The starting design is a 113-residue nanobody (VHH) aimed at a DUF371 domain-containing protein from the Asgard group. It has no well-defined seat on that target, so there are no contacts to rely on yet. Every structure and outcome here is a model's prediction, plausible but untested by experiment.

Target sequence: MFHCSFTARGHENILATHKTTLELTSEKTLTKRGNCIVGVASSLTLDQFDQKIKKIVKSENTRIILHMNIDSVCEVIEGRGSRGLTYTDQKSMVIRKSSFECDRTLMVNADKASVDLKRDFVQLAKDPRRVILCKIDFLIE

Starting nanobody: EVQLVESGGGVVQPGGSLRLSCVASRITYILYFMAWYRQTPGNQRDWLATILIDGTAVYADSVKGRFTVSRDNAKNTVYLQMNSLRPEDTALYYCRDLSRDYWGQGTLVTVSS

Here is the predicted structure of the unmutated complex.
């Protein structure tokens, strides 16, 4: 098992209403058009992951589990690696319910998108003073 | 199976200090994503602080400035330093592994004269 920890921030324009994706971004700005974004100012980007992690995520047998915590509220999202995952983007980290792969994709076949998050989590995430504590686990089957 | 074990609770006078510790029952179990909570009788567990393996921490407003969460990775231990204790800090204190949703048994802190 491998892991990585990082932080993101809340933002007043977080909606978390996108039906098939969820995104954490290193950018500090957000408009309401970004309805898949659930955290801004991420301290980690896909290009910064350890090379061991970048290697193992190229397999459908790798489980990828994102944990997000604000205060007392936690969310857990699980998906899979895929052969086309590059982990090269410098801004966006995108969870997809679909199997779509691009340089921004963290995981595919996820069990949740932004719309599926608990609304009390989303409400806390609207406060830009909130820190979102994040951990990603990588489990090789 | 891994168990989390809190220690360091006790009776202290107002204004006093205590340091709580949290360890895993297995020395190879790494405490990556850990939080402290407390519970008073008849109430839900209140979140106090969370710490990542790199030492990054966040705090509830109610304890900011008085409580410090820290870790010693060589000892695989997470700490909660509690200063300027008040009677309202009297509670059962728990550590929690946020990755696996494991809870300890709790350690009792009583702040009274």
């Amino acid at each position: 098992m491998f892991h990585c920890s990082f932080t993101a921030r809340g933002h007043e324009n977080i909606l978390a209403t996108h039906k098939t994706t969820l995104e954490l971004t290193s950018e500090k700005t957000l408009t309401k058009r970004g309805n898949c974004i659930v955290g801004v100012a991420s301290s980690l980007t896909l290009d910064q992951f350890d090379q061991k992690i970048k290697k193992i995520v190229k397999s459908e047998n790798t489980r990828i589990i994102l944990h997000m915590n604000i205060d007392s509220v936690c969310e857990v999202i699980e998906g899979r690696g895929s052969r086309g995952l590059t982990y090269t983007d410098q801004k966006s980290m995108v969870i997809r319910k679909s199997s779509f792969e691009c340089d921004r994709t963290l995981m595919v076949n996820a069990d949740k998108a932004s719309v599926d998050l608990k609304r009390d989590f989303v409400q806390l995430a609207k406060d830009p003073r909130r820190v979102i504590l994040c951990k990603i686990d990588f489990l090789i089957e | 199976e891994v168990q989390l074990v809190e220690s360091g609770g006790g009776v202290v006078q107002p204004g006093g200090s205590l340091r709580l510790s949290c360890v895993a029952s297995r020395i190879t179990y790494i405490l990556y994503f850990m939080a402290w909570y407390r519970q008073t009788p008849g109430n839900q567990r209140d979140w106090l602080a969370t710490i990542l393996i790199d030492g990054t921490a966040v705090y509830a407003d109610s304890v900011k400035g008085r409580f410090t969460v820290s870790r010693d990775n060589a000892k695989n231990t997470v700490y909660l330093q509690m200063n300027s204790l008040r009677p309202e800090d009297t509670a059962l204190y728990y550590c929690r592994d946020l990755s696996r949703d494991y809870w300890g048994q709790g350690t009792l802190v009583t702040v009274s004269s």

Numbering runs sequentially along each chain, without an antibody scheme. Mutations are always in the nanobody, and each round is compared with the incumbent, the best design so far.

## Round 1: L98A/S99L

The model's verdict on L98A/S99L is impaired binding. These neighboring CDR3 mutations trim one leucine to a methyl group and put another in place of a small polar residue. Neither design docks convincingly, so contacts cannot explain the drop. The starting design stays.

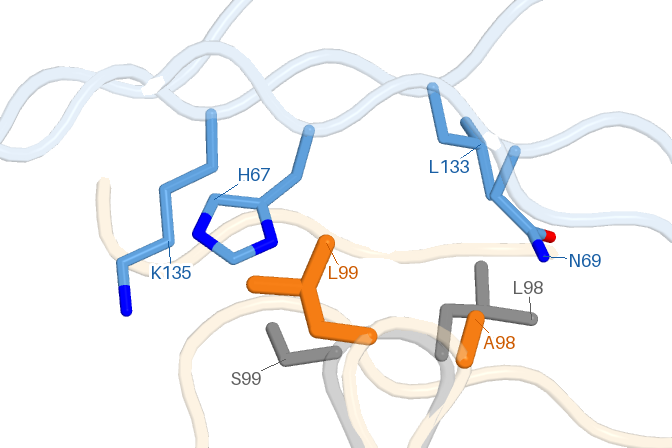
L98A/S99L near target H67, N69, L133 and K135, with the old binder laid onto the new pose, old side chains in gray, new ones in orange and target residues in blue. Here and below, any dashes link polar atoms that lie close in one sampled model; the discussion ignores those that don't recur across predictions.

## Round 2: I30R/L98N

The I30R/L98N pair enhances predicted affinity, and a defined pose appears. In CDR3, N98 hydrogen-bonds to target N69 and the backbone of D71, and rests against S72. Asparagine is about as large as leucine, but its amide can donate and accept hydrogen bonds, which suits this polar strand end and loop.

In CDR1, R30 lands near target K135, an unfavorable pairing of positive charges. That makes N98 the likelier contributor, though neither mutation is tested alone. Both carry forward.

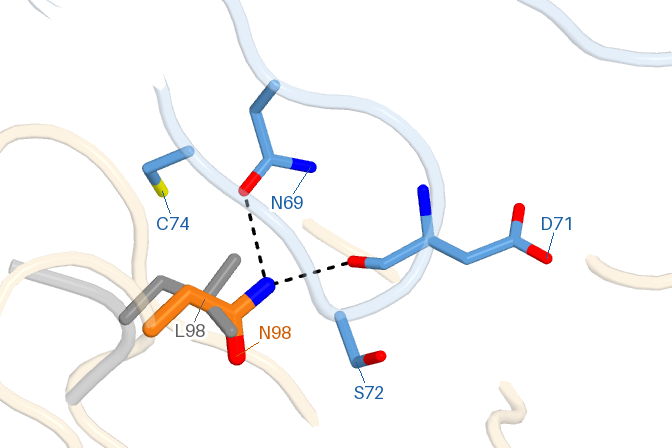
L98N beside target N69, D71, S72 and C74, with the old binder laid onto the new pose.

## Round 3: N98L/S99T

With N98L/S99T, the complex is predicted to form much less readily, and the pose becomes unreliable. Leucine cannot make the side-chain hydrogen bonds that N98 offers target N69 and D71. Binder S99 only grazes target C74, so losing the amide seems the likelier cause. The incumbent keeps N98 and S99.

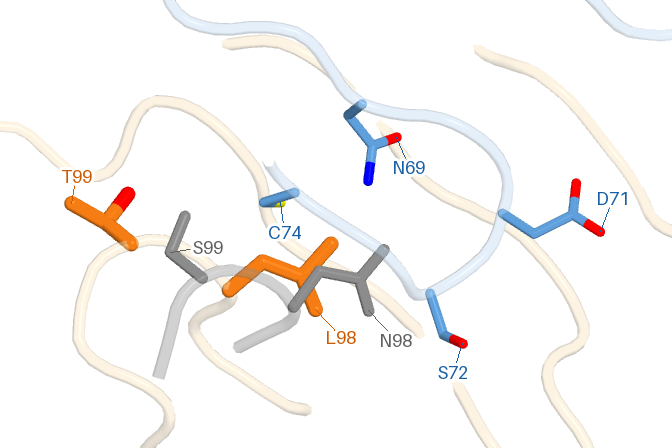
N98L/S99T with target N69, D71, S72 and C74.

## Round 4: D54S/N98V

The D54S/N98V variant is expected to bind far worse. The incumbent's D54, in CDR2, hydrogen-bonds to target S5, and serine may be too short to do the same. Valine removes the amide at 98. With both polar attachments altered, the model cannot place the nanobody with confidence, and the blame cannot be divided. Neither mutation is kept.

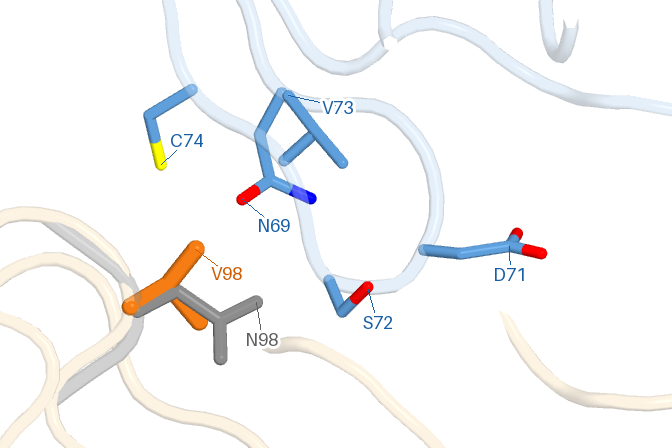
N98V near target N69, D71, S72, V73 and C74, with the variant laid onto the earlier design's pose.

## Round 5: V58I

In the V58I variant, the modelled interaction is greatly weakened. Binder V58, in CDR2, lies against the hydrophobic strand residues V131 and L133 of the target. Isoleucine adds just one carbon, yet the defined pose disappears. Since the chemistry hardly changes, I would infer that this spot has little room to spare. V58 stays.

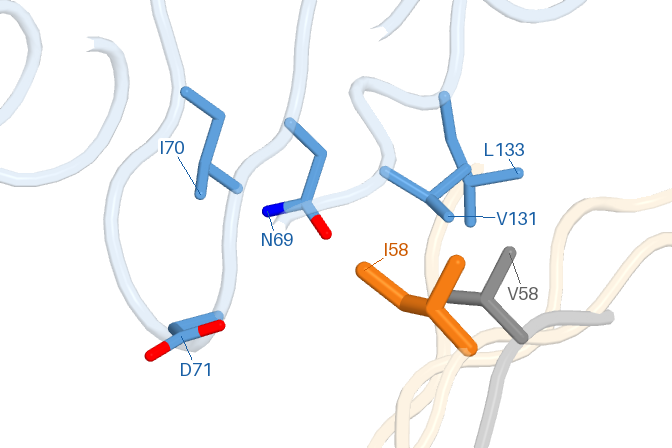
V58I among target N69, I70, D71, V131 and L133.

## Round 6: T50I/I53N/T56V/S99P

The prediction for T50I/I53N/T56V/S99P is severely impaired binding, with no dependable pose. In CDR2, T50 hydrogen-bonds to the target's D71 backbone and touches L133, and isoleucine lacks its hydroxyl. I53 leans on target K135, whose hydrocarbon stem is probably a poorer partner for asparagine.

Binder T56 only brushes target T7 and L133, and S99 has little contact to lose, though proline could constrain CDR3. Any of these might contribute, and all are discarded.

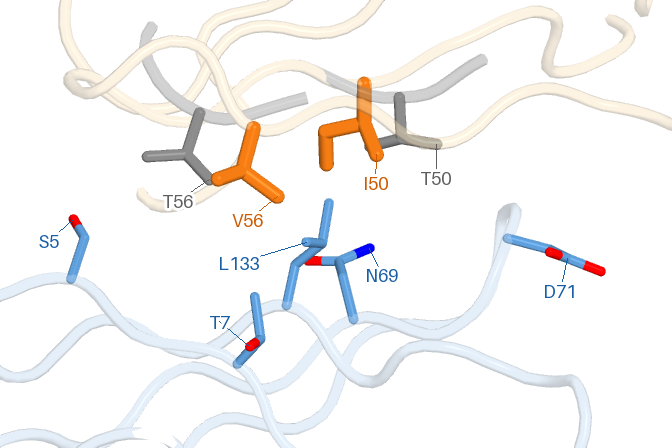
T50I and T56V with target S5, T7, N69, D71 and L133.

## Round 7: Y32V

The Y32V substitution greatly enhances predicted affinity. In CDR1, Y32 sits against target H67 and K135 and hydrogen-bonds to D137. Valine gives up that bond but keeps the other contacts.

Elsewhere, binder W47 gains contact with target S72, and L52 with L133. Binder D54 now touches S5 without a hydrogen bond, and the salt bridge from binder D61 to target R129 goes. Perhaps the smaller side chain lets the binding face settle more closely, outweighing the lost polar bonds. V32 joins the incumbent.

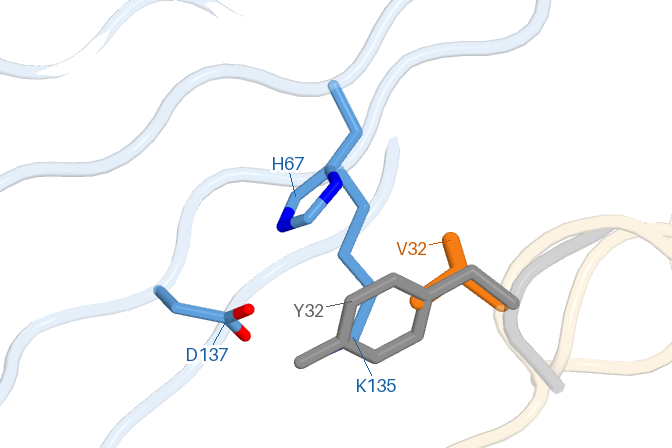
Y32V with target H67, K135 and D137.

## Round 8: D54Q/V58I

Upon D54Q/V58I, the modelled complex forms far less readily. Locally things look fine: the longer Q54 hydrogen-bonds to target S5, and I58 still meets V131 and L133. But over in CDR3, N98 loses its bond to the D71 backbone and its contact with S72.

Given round 5, isoleucine may be nudging the nanobody out of register, although Q54 could share the blame. The incumbent is unchanged.

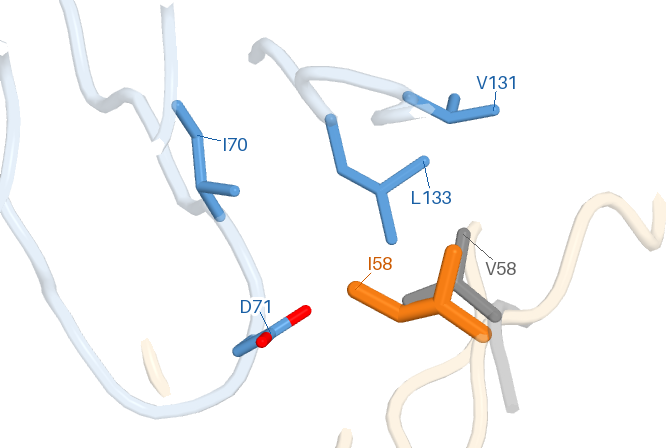
V58I with target I70, D71, V131 and L133.

## Round 9: D54N

The D54N variant is predicted to bind much worse. Trading the carboxylate for an amide removes a charge with little change in shape, and N54 now only skims target S5. Binder L52 loses contact with target K135, and N98 with S72, while the unfavorable approach of R30 to K135 also disappears. These small changes do not really explain so large a drop. D54 stays.

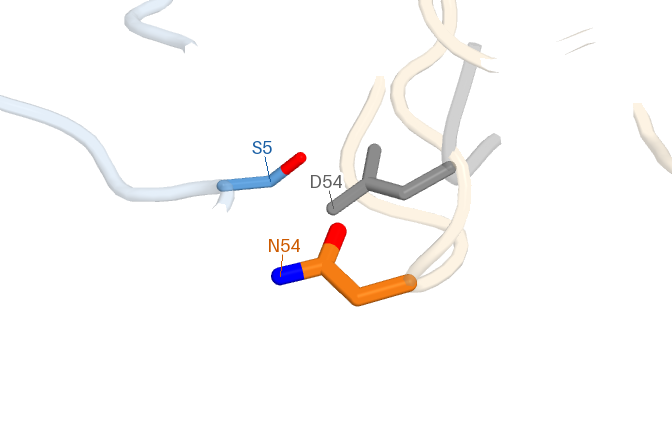
D54N beside target S5.

## Round 10: D54N/T56L/V58T/S99T

In the D54N/T56L/V58T/S99T variant, the computed interaction is strengthened. N54 now rests against target S5 as the aspartate does. T58, close to valine in size and shape, preserves the contact with V131 and L133. L56 only brushes T7 and L133, where T56 sits more firmly on L133, and T99 lightly touches V76 as well as C74.

The L52 contact with target K135 and the N98 contact with S72 are lost, just as in round 9, so those losses alone cannot explain that result. No contact clearly accounts for the gain here, and the effect of D54N evidently depends on its company. All four mutations carry forward.

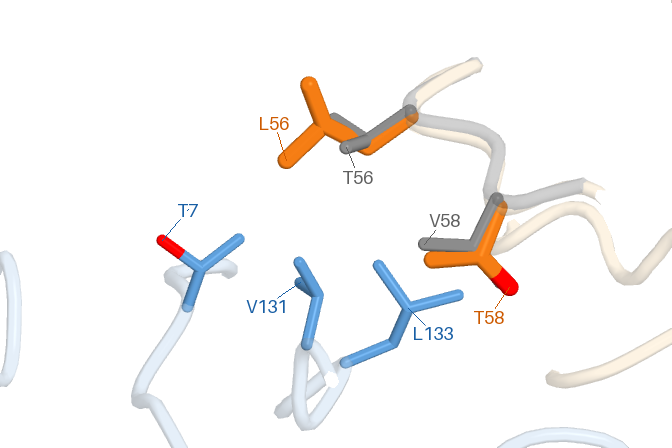
V58T and T56L with target T7, V131 and L133.

## Round 11: V32L/L52I/I53T/N98Y

For V32L/L52I/I53T/N98Y, the model returns sharply impaired binding. Y98 keeps contact with target C74 but loses the hydrogen bonds to N69 and D71. L32 trades target H67 for H3, I52 adds S5 to its L133 contact, and T53 leaves K135 to hydrogen-bond with S5.

Binder F33 moves off target M68 and C74 and onto K135, and Y37 loses S72. New hydrogen bonds, from binder T50 to N69 and T99 to K135, apparently do not compensate for the disturbed center of the interface. The set is dropped.

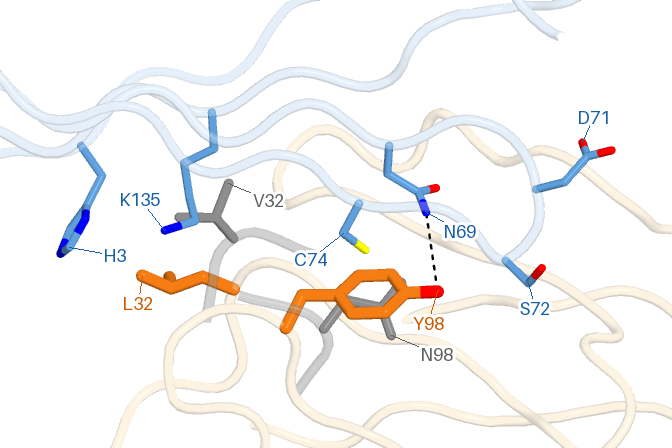
N98Y and V32L near target H3, N69, D71, S72, C74 and K135, with the old binder laid onto the new pose.

## Round 12: F33H

The F33H substitution drastically reduces predicted affinity, leaving no trustworthy pose. F33, in CDR1, spans neighboring target strands, touching H67, M68, N69, C74 and L133. Histidine is also a flat ring, but is smaller and more polar, and probably costlier to bury there. This single mutation is good evidence that F33 anchors the modelled interface, and the phenylalanine stays.

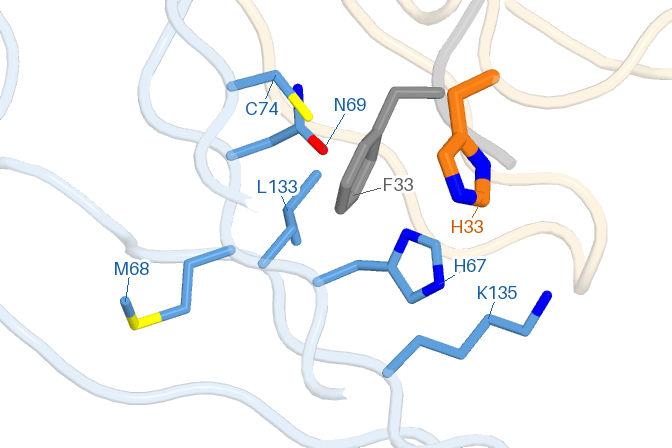
F33H among target H67, M68, N69, C74, L133 and K135.

## Round 13: L52F/T58P

With L52F/T58P, the complex is expected to form far less readily. The larger F52 reaches target S5 and C134 as well as L133, while P58 exchanges V131 for T7.

The pose shifts: binder V32 and F33 both leave target H67, and F33 also loses M68. They pick up H3 and K135 respectively, and binder Y37 bonds to the D71 backbone. Extra bulk or proline's rigidity in CDR2 may be pulling CDR1 from its preferred seat. Neither mutation is retained.

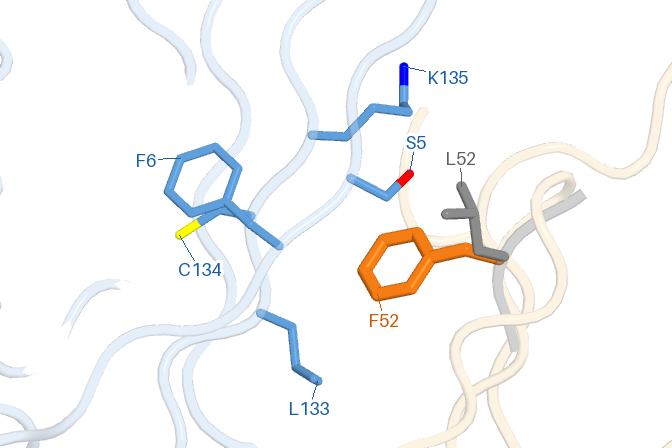
L52F near target S5, F6, L133, C134 and K135, with the old binder laid onto the new pose.

## Round 14: V32H/N54Q/T58I/N98L

The V32H/N54Q/T58I/N98L variant most likely binds far worse, and the model finds no firm placement. Histidine puts a ring back beside target H67 and K135, glutamine lengthens the side chain facing S5, isoleucine adds bulk at V131 and L133, and leucine removes the amide that bonds to N69 and D71. Several echo earlier setbacks, but none can be singled out. The incumbent stands.

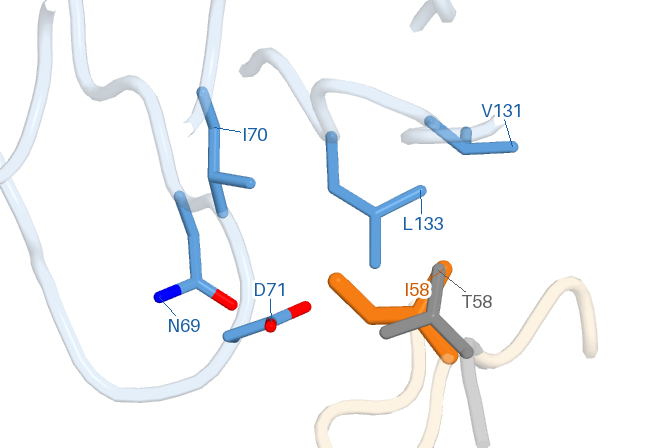
T58I with target N69, I70, D71, V131 and L133.

## Round 15: R96Y/N98D

In the R96Y/N98D variant, the predicted interaction is much weaker, and the nanobody docks differently. The incumbent's CDR3 holds the target loop through R96, bonded to the S72 backbone, and N98, bonded to N69 and the D71 backbone.

Y96 instead touches target H3, while D98 hydrogen-bonds to H3 and S5 and forms a salt bridge with K135. Neither new side chain offers the old NH donors, which may be why the loop is released. The salt bridge belongs to a less favored pose, and both mutations are rejected.

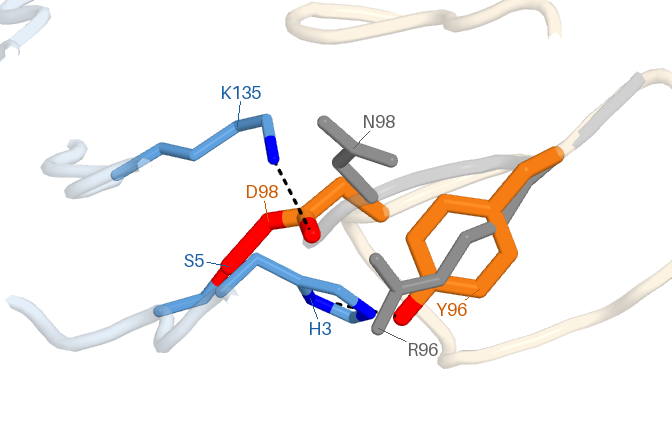
R96Y/N98D with target H3, S5 and K135, with the old binder laid onto the new pose.

## Round 16: L52A/N98L

The model reports impaired binding for L52A/N98L. A52 still touches target L133, though with less surface to offer. L98 lies against S72 and C74 without asparagine's hydrogen bonds, and binder R96 loses its bond to the S72 backbone. A pose survives this time, so leucine can fit at 98, but it seems to hold the loop less well. The incumbent keeps L52 and N98.

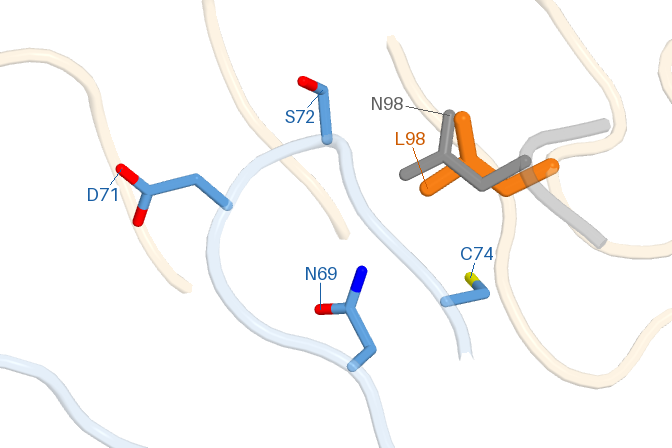
N98L with target N69, D71, S72 and C74.

## The resulting design

The round 10 design is the best overall, carrying I30R/Y32V/D54N/T56L/V58T/L98N/S99T. It is predicted to bind far better than the start, with a confidently modelled interface.

Final nanobody: EVQLVESGGGVVQPGGSLRLSCVASRITYRLVFMAWYRQTPGNQRDWLATILINGLATYADSVKGRFTVSRDNAKNTVYLQMNSLRPEDTALYYCRDNTRDYWGQGTLVTVSS

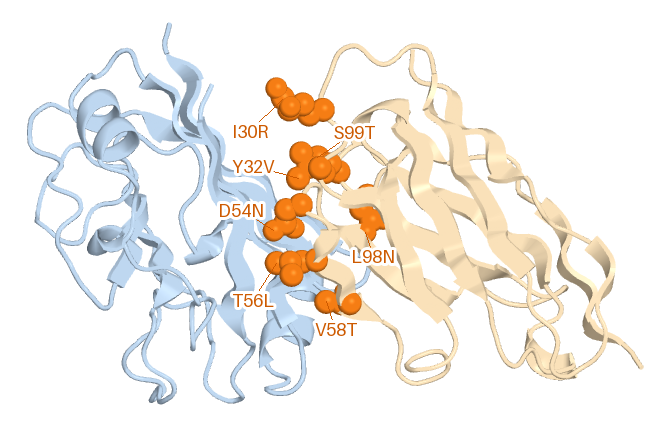
The whole final complex, with the target in pale blue, the binder in pale orange and side chains that differ from the start as orange spheres.

## What this target wants

On the target's strands, the predictions favor well-fitted, mostly nonpolar side chains. Keep binder F33 across H67, M68, N69, C74 and L133, with a compact valine at 32 beside H67 and K135. Binder L52 and I53 cover L133 and K135, and position 58 suits valine or threonine against V131 and L133.

At target N69 and the D71–S72 loop, they favor hydrogen-bond donors, largely directed at backbone. Binder N98, T50 and W47 bond to the D71 backbone and R96 to that of S72, while N98 also engages N69 and framework Y37 rests against S72. Every variant replacing N98 fares worse, although always alongside other mutations. At the edges, binder R30 touches target M1, and the choice of aspartate or asparagine at 54, facing S5, depends on context.

The predictions argue against histidine at 33, tyrosine at 32, isoleucine at 58 and giving up the amide at 98. Be wary, too, of new hydrogen bonds or salt bridges that come at the price of moving F33 or releasing the target's D71–S72 loop.